# Side-chain replacements in a minibinder against a bacterial pyridoxamine 5'-phosphate oxidase N-terminal domain-containing protein

Target sequence: MNNTLEFLKESGTFYLATTEGNQPRVRPFAAVFEYEGKLYIVTDNTKKCFKQMVENPKVEISCMNKKGQWIRVTGEVANDDRREVKEFALESNPFLKSGHNVDDGVFAVLYFTKGTSTIYSYTDEPETFSL

Starting binder, 75 residues: SLSYEEQVRILEKMVADAKKDPKVKAGMERVLGQGLDFAQQAEIVRQARAAVDAGDDATARRLLGSLNVDALFNN

Co-folded model of the target and the binder:
Amino acid sequence: MNNTLEFLKESGTFYLATTEGNQPRVRPFAAVFEYEGKLYIVTDNTKKCFKQMVENPKVEISCMNKKGQWIRVTGEVANDDRREVKEFALESNPFLKSGHNVDDGVFAVLYFTKGTSTIYSYTDEPETFSL
Amino acid sequence: SLSYEEQVRILEKMVADAKKDPKVKAGMERVLGQGLDFAQQAEIVRQARAAVDAGDDATARRLLGSLNVDALFNN
């Protein structure tokens, strides 16, 4: 968990893959945090990616860091409606406060219910972690 | 989808918050425009405001794209 969270935070931007029927869809994401030992991502509940994740929870994340390493995070996500988790999201990533609040009826957080992450490099063996 | 005006307004507020809160500034430098420091990000926001006010959508789009706004607004 900690290595995965650190990788995603240090990379700044990561790419989240979802499914729309039989079509993969991919877009950039930026914010990530840990709550109750789970990896969380943020979005708006009006977005196509949110609807896609609710309909099919299987997702994958990839990004590359400045050292030329890259990560693959594979798993399943679930929406978390709890107010305290949304509050923690904004406290963990306060740059989000300029465009989000817990009372807007739109801000959404999802967490990985299960999955694995693997960090790849040109020089070392891949390292795999459970989420 | 957010208009360019809405995106610039949110980014202007973020810049203002960052001047008062080092955690906001650090988050901006981590997420917006890889390789840009806060001063560079703030200047691009100022230029994007000018482009929006002039109705220059092409310039606004290009400037906002350089700040990686899709990761924040259009995912």

The site on the target includes a helical patch (P94, F95, S98, G99), a strand surface (R27, P28, F29, V42, T43) and loop residues such as G12, T13, A30 and K47. All structures and outcomes here reflect how a prediction model sees the interface, and none is an experimental measurement. Each variant is compared with the parent sequence, meaning the best design up to that point.

## Binder helix 5 and the loop after helix 2

With Q34->Y and F73->I, the predicted complex seems far more loosely bound. In the parent sequence, binder Q34 has no persistent target contact, while the backbone of F73 hydrogen-bonds to target K47. The variant cannot be placed reliably on the target, so its contacts are unknown and neither replacement can be singled out. Both are discarded.

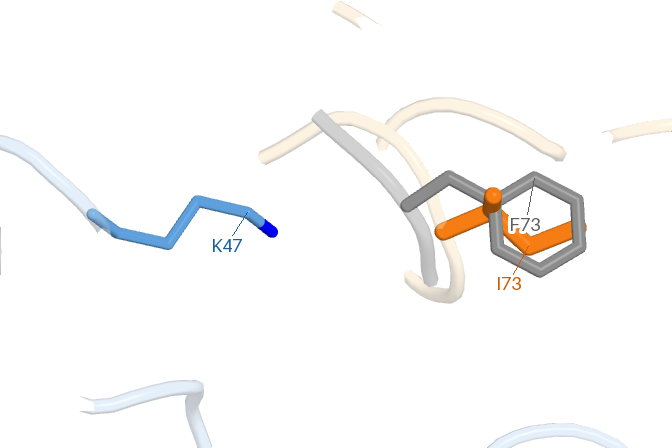
F73->I near target K47, with the old side chain gray, the new one orange and target residues blue. These views use one predicted model apiece and draw its polar contacts as dashes; only those that persist from model to model count as bonds in the text.

The binder is altered by Q34->N alone, and its predicted grip on the target tightens. The replacement keeps the amide and shortens this loop side chain by one carbon. Neither residue touches the target consistently, so contacts do not explain the gain. N34 joins the parent sequence.

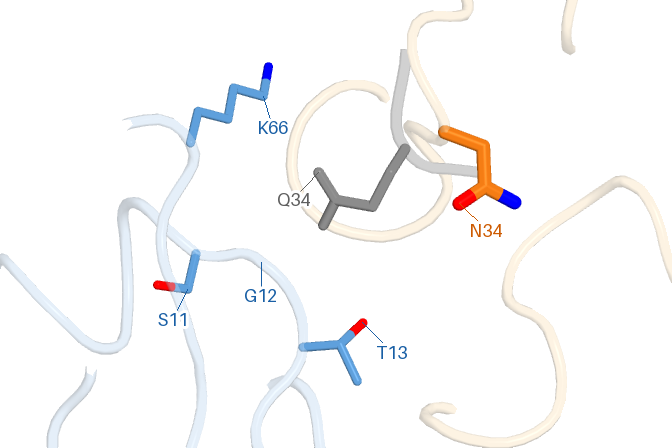
Q34->N with target S11, G12, T13 and K66.

## Around the target's P94–G99 patch

Judged against the parent sequence, I10->V, K23->M and D70->V confer greatly diminished predicted binding. Binder V10 keeps isoleucine's contacts with target S98 and G99, and V70 rests on target P28, which aspartate only grazed. M23 lies against target S92 and P94 but cannot make lysine's hydrogen bond to the target E91 backbone. The loss cannot be assigned to one replacement, and none is kept.

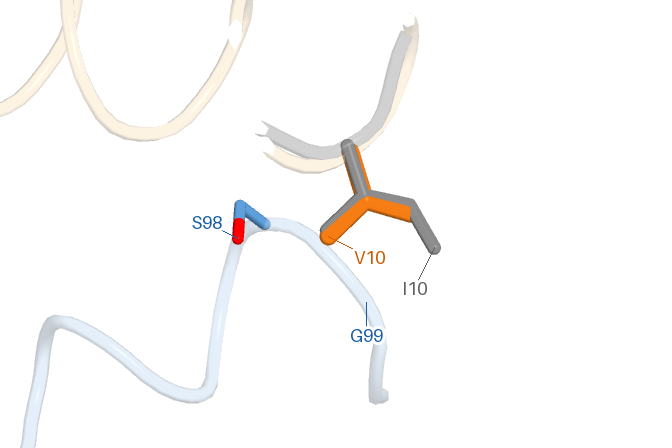
I10->V with target S98 and G99.

With K23->R, the modelled complex seems much less tightly bound. Arginine preserves the positive charge, yet it loses both the hydrogen bond to target E91 and the contact with P94. Charge alone evidently does not suffice, and the larger guanidinium group may fit poorly here. The parent sequence stands.

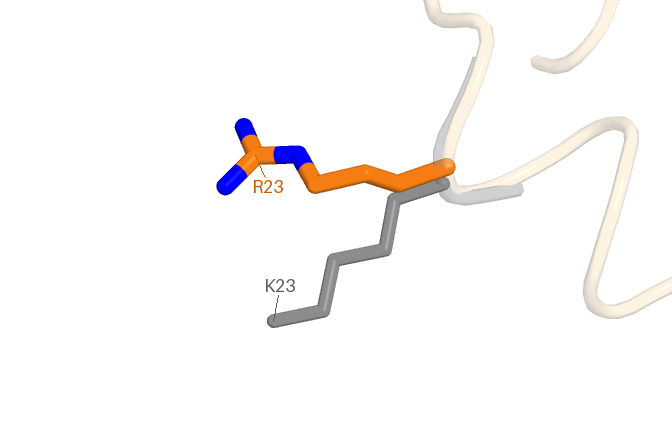
K23->R, with the old binder superimposed on the new pose and no target residue near enough to draw.

The replacements M28->L and L72->I are made together, and the predicted grip loosens sharply. Binder L28 sits more fully against target F95 than methionine did, but I72 loses leucine's contact with that ring, perhaps because it branches closer to the backbone. Binder M14 gains target S98, while binder I10 loses its hydrogen bond to S98 and its contact with G99. Binder N68 also loses its hydrogen bond to target T13. The pair is dropped.

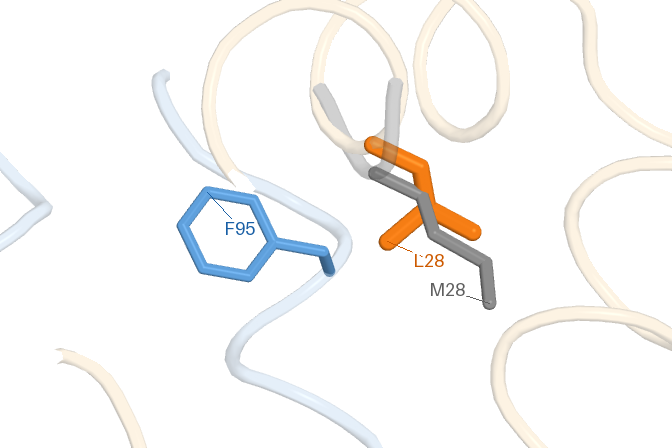
M28->L beside target F95.

Relative to the parent sequence, V24->I weakens computed binding. Both side chains lie against target P94 and F95, and binder M14 picks up target S98, so no lost contact accounts for the result. The extra carbon may crowd a space that valine already fills. V24 is retained.

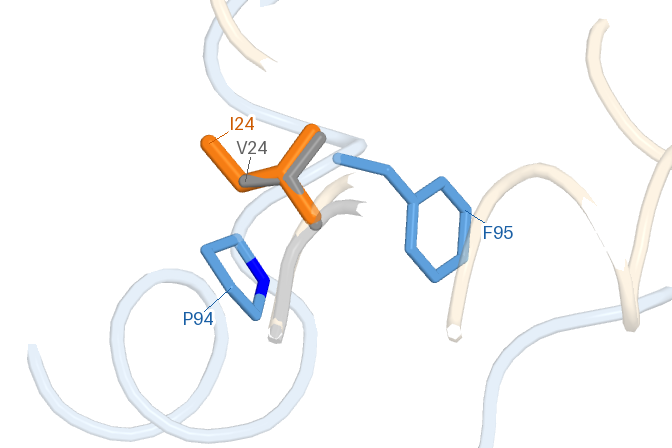
V24->I against target P94 and F95.

With K13->R and A39->S, the predicted association seems far looser. The binder adopts a different pose, in which R13 only brushes target S11, T13, Y15 and M64, whereas lysine lay against S98. Binder position 39 has no lasting contact before or after. This makes R13 the likelier cause, though it is not tested alone, and neither replacement is kept.

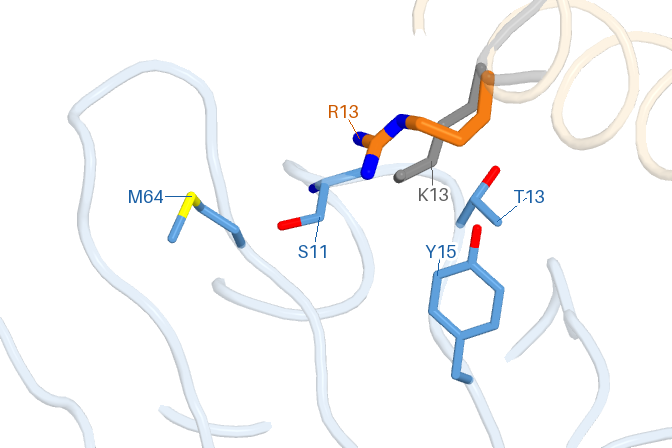
K13->R with target S11, T13, Y15 and M64, the old binder being superimposed on the new pose.

## The binder's C-terminus

The binder is altered by F73->H, which greatly loosens its predicted hold. As in the variant containing I73, no reliable pose emerges. The hydrogen bond from F73 to target K47 uses the backbone and so does not explain a need for phenylalanine. The large nonpolar ring may instead help hold helix 5 in position. F73 stays.

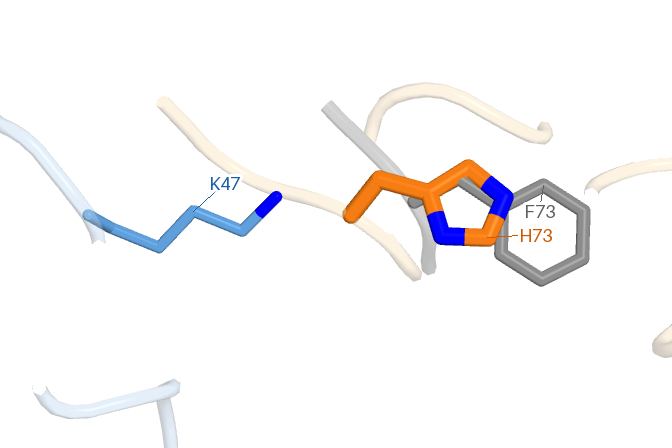
F73->H near target K47.

Against the parent sequence, V24->I with N74->W confers diminished predicted binding. Binder N74 only skims target K47, whereas tryptophan spreads over target F29, V42, T43, D44 and H100. Neighboring binder N75, however, loses its hydrogen bond to T43. Binder I24 behaves as it did alone, when it was also unfavorable, so tryptophan's broad contact fails to rescue it but is not shown to be harmful. Both are discarded.

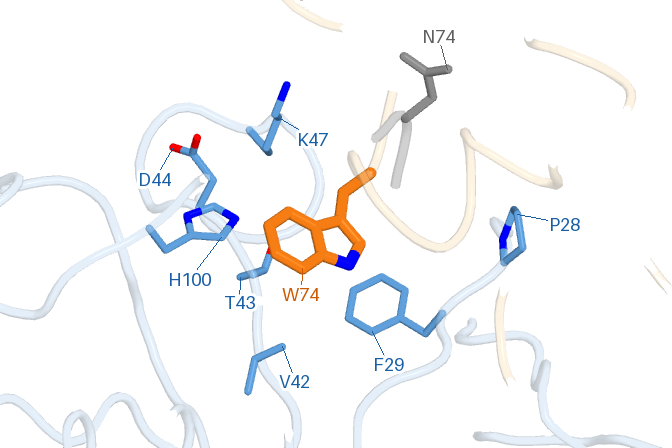
N74->W with target residues including F29, V42, T43, D44 and H100.

## Binder helices 1 and 2 and the N-terminus

With I10->M, the modelled complex seems more loosely bound. Methionine still lies on target S98 and G99, and binder M14 gains S98, but the backbone hydrogen bond from position 10 to S98 disappears. The flexible, unbranched chain may seat helix 1 less precisely. I10 remains.

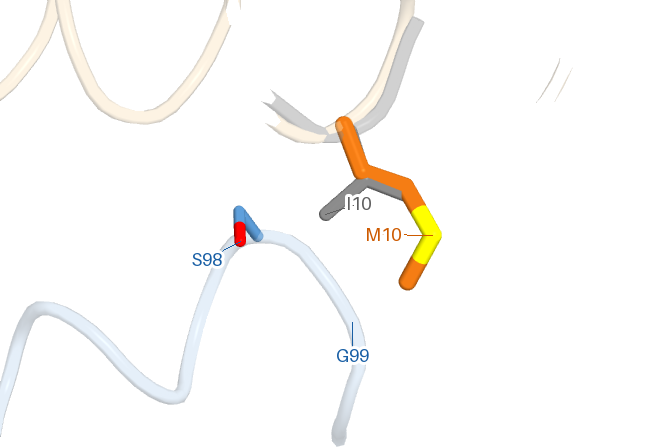
I10->M against target S98 and G99.

The replacement V24->N loosens the predicted grip severely, leaving no dependable pose. Valine offers a compact nonpolar surface to target P94 and F95, and an amide there would probably shed water without finding hydrogen-bond partners. With the isoleucine result, this suggests that both size and polarity matter. The variant is set aside.

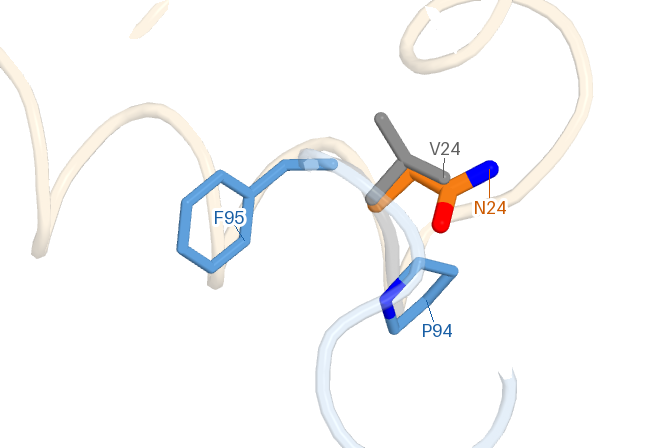
V24->N with target P94 and F95, the variant being superimposed on the earlier design's pose.

Compared with the parent sequence, L2->K leaves predicted binding essentially unchanged. Leucine has no stable target contact, while lysine forms a salt bridge with target D44. Meanwhile, binder N74 takes over from N75 in touching target F29 and hydrogen-bonding to T43. The new ion pair may be too exposed to water to add much, and it is not carried forward.

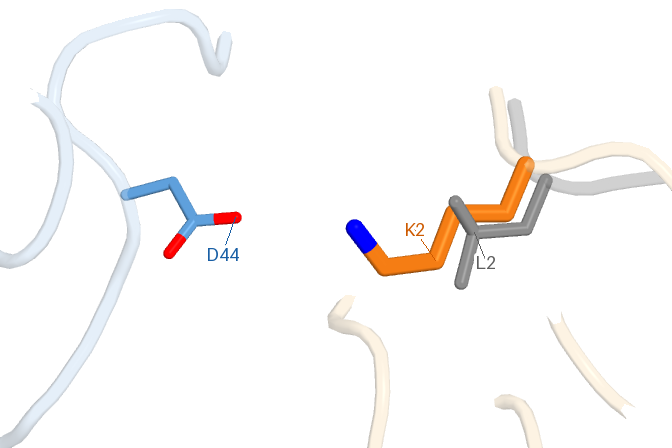
L2->K with target D44.

With K23->I, the computed complex seems far more weakly bound. The binder shifts to another pose, and isoleucine keeps neither of lysine's contacts with target E91 and P94. A bulky, branched side chain may be hard to accommodate at this position in helix 2. The replacement is not adopted.

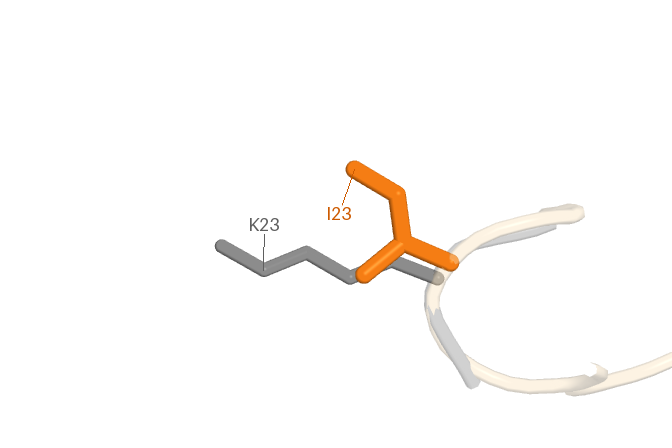
K23->I, with the old binder superimposed on the new pose and no target residue within drawing range.

## The target's strands and neighboring loops

The binder is altered by K23->A, D57->N and N75->H, and its predicted grip tightens. Binder A23 gives up the hydrogen bond to target E91 and only grazes P94, while position 57 has no regular target contact in either form. Like asparagine, binder H75 touches target F29 and hydrogen-bonds to T43. It also rests against target T43, K47 and C49, and its backbone hydrogen-bonds to R27.

A ring that both packs and hydrogen-bonds plausibly suits this mixed surface, although the three replacements are not separated. Lysine's hydrogen bond is dispensable in this combination, so the earlier losses at position 23 may reflect poor fit of the larger substitutes. All three enter the parent sequence.

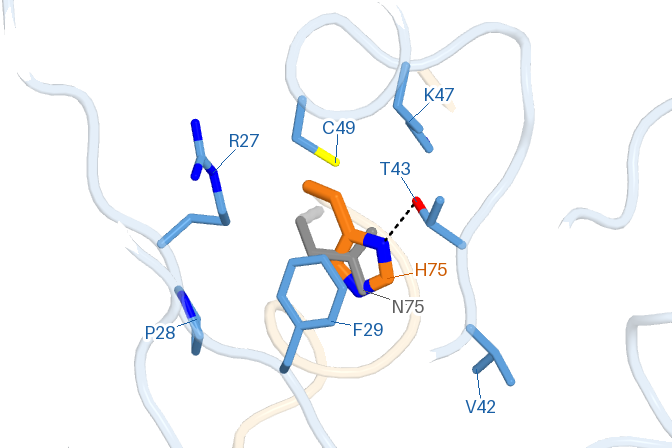
N75->H with target residues including R27, F29, T43, K47 and C49.

Judged against this parent sequence, M14->L and V31->H confer much poorer predicted binding. Binder L14 still meets target F95. Binder H31 keeps valine's contacts with target G12, A30 and F95 and adds a hydrogen bond to the G12 backbone, but binder I10 loses its hydrogen bond to target S98. Either the bulkier polar ring or the branched leucine could disturb the fit around F95. Neither is retained.

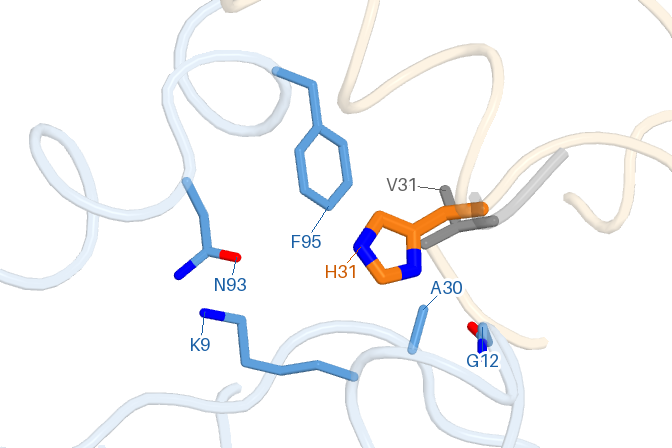
V31->H with target residues including G12, A30 and F95.

With A50->R and N68->G, the predicted complex seems more tightly bound. Binder position 50 has no sustained target contact before or after, and glycine removes what is by now only a faint contact with target T13. Elsewhere, binder R30 comes to rest against target K9. Glycine may let the loop before helix 5 settle more easily, but the contacts explain little and neither replacement is isolated. Both are kept.

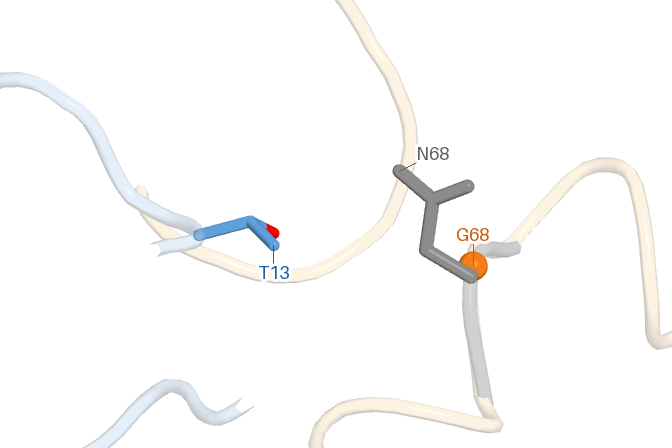
N68->G near target T13.

## The interface as a whole

The best design carries K23->A, Q34->N, A50->R, D57->N, N68->G and N75->H. It has a confidently modelled interface and is predicted to bind far better than the starting binder.

Its sequence is: SLSYEEQVRILEKMVADAKKDPAVKAGMERVLGNGLDFAQQAEIVRQARRAVDAGDNATARRLLGSLGVDALFNH

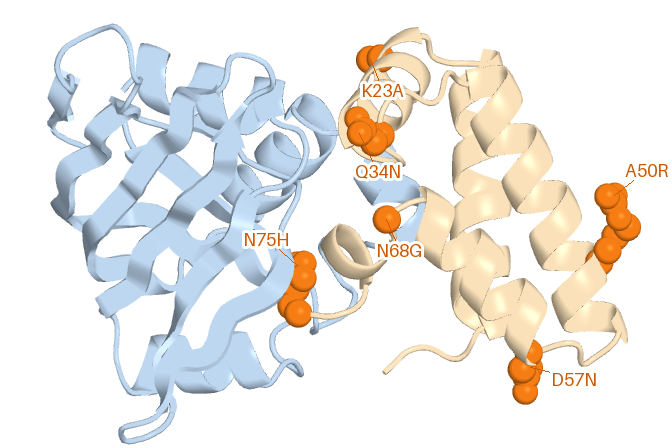
The whole final complex, with the target pale blue, the binder pale orange and side chains that differ from the start shown as orange spheres.

The predictions favor a close-fitting nonpolar cluster around target F95, supplied by binder M14, V24, V31 and L72. Position 24 prefers valine to both a larger and a polar side chain. At target S98 and G99, they favor binder I10 with its backbone hydrogen bond intact, alongside K13. On the strand side, binder A71 covers target P28 and F29, phenylalanine is preferred at binder position 73, and binder H75 combines ring packing with hydrogen bonds to target R27 and T43.

At the margins, the predictions favor asparagine at binder position 34 and, within the combinations tried, alanine at 23 and glycine at 68. They argue against arginine or isoleucine at 23, against disturbing the F95 cluster, and against adding a salt bridge or hydrogen bond on the assumption that an extra contact must help.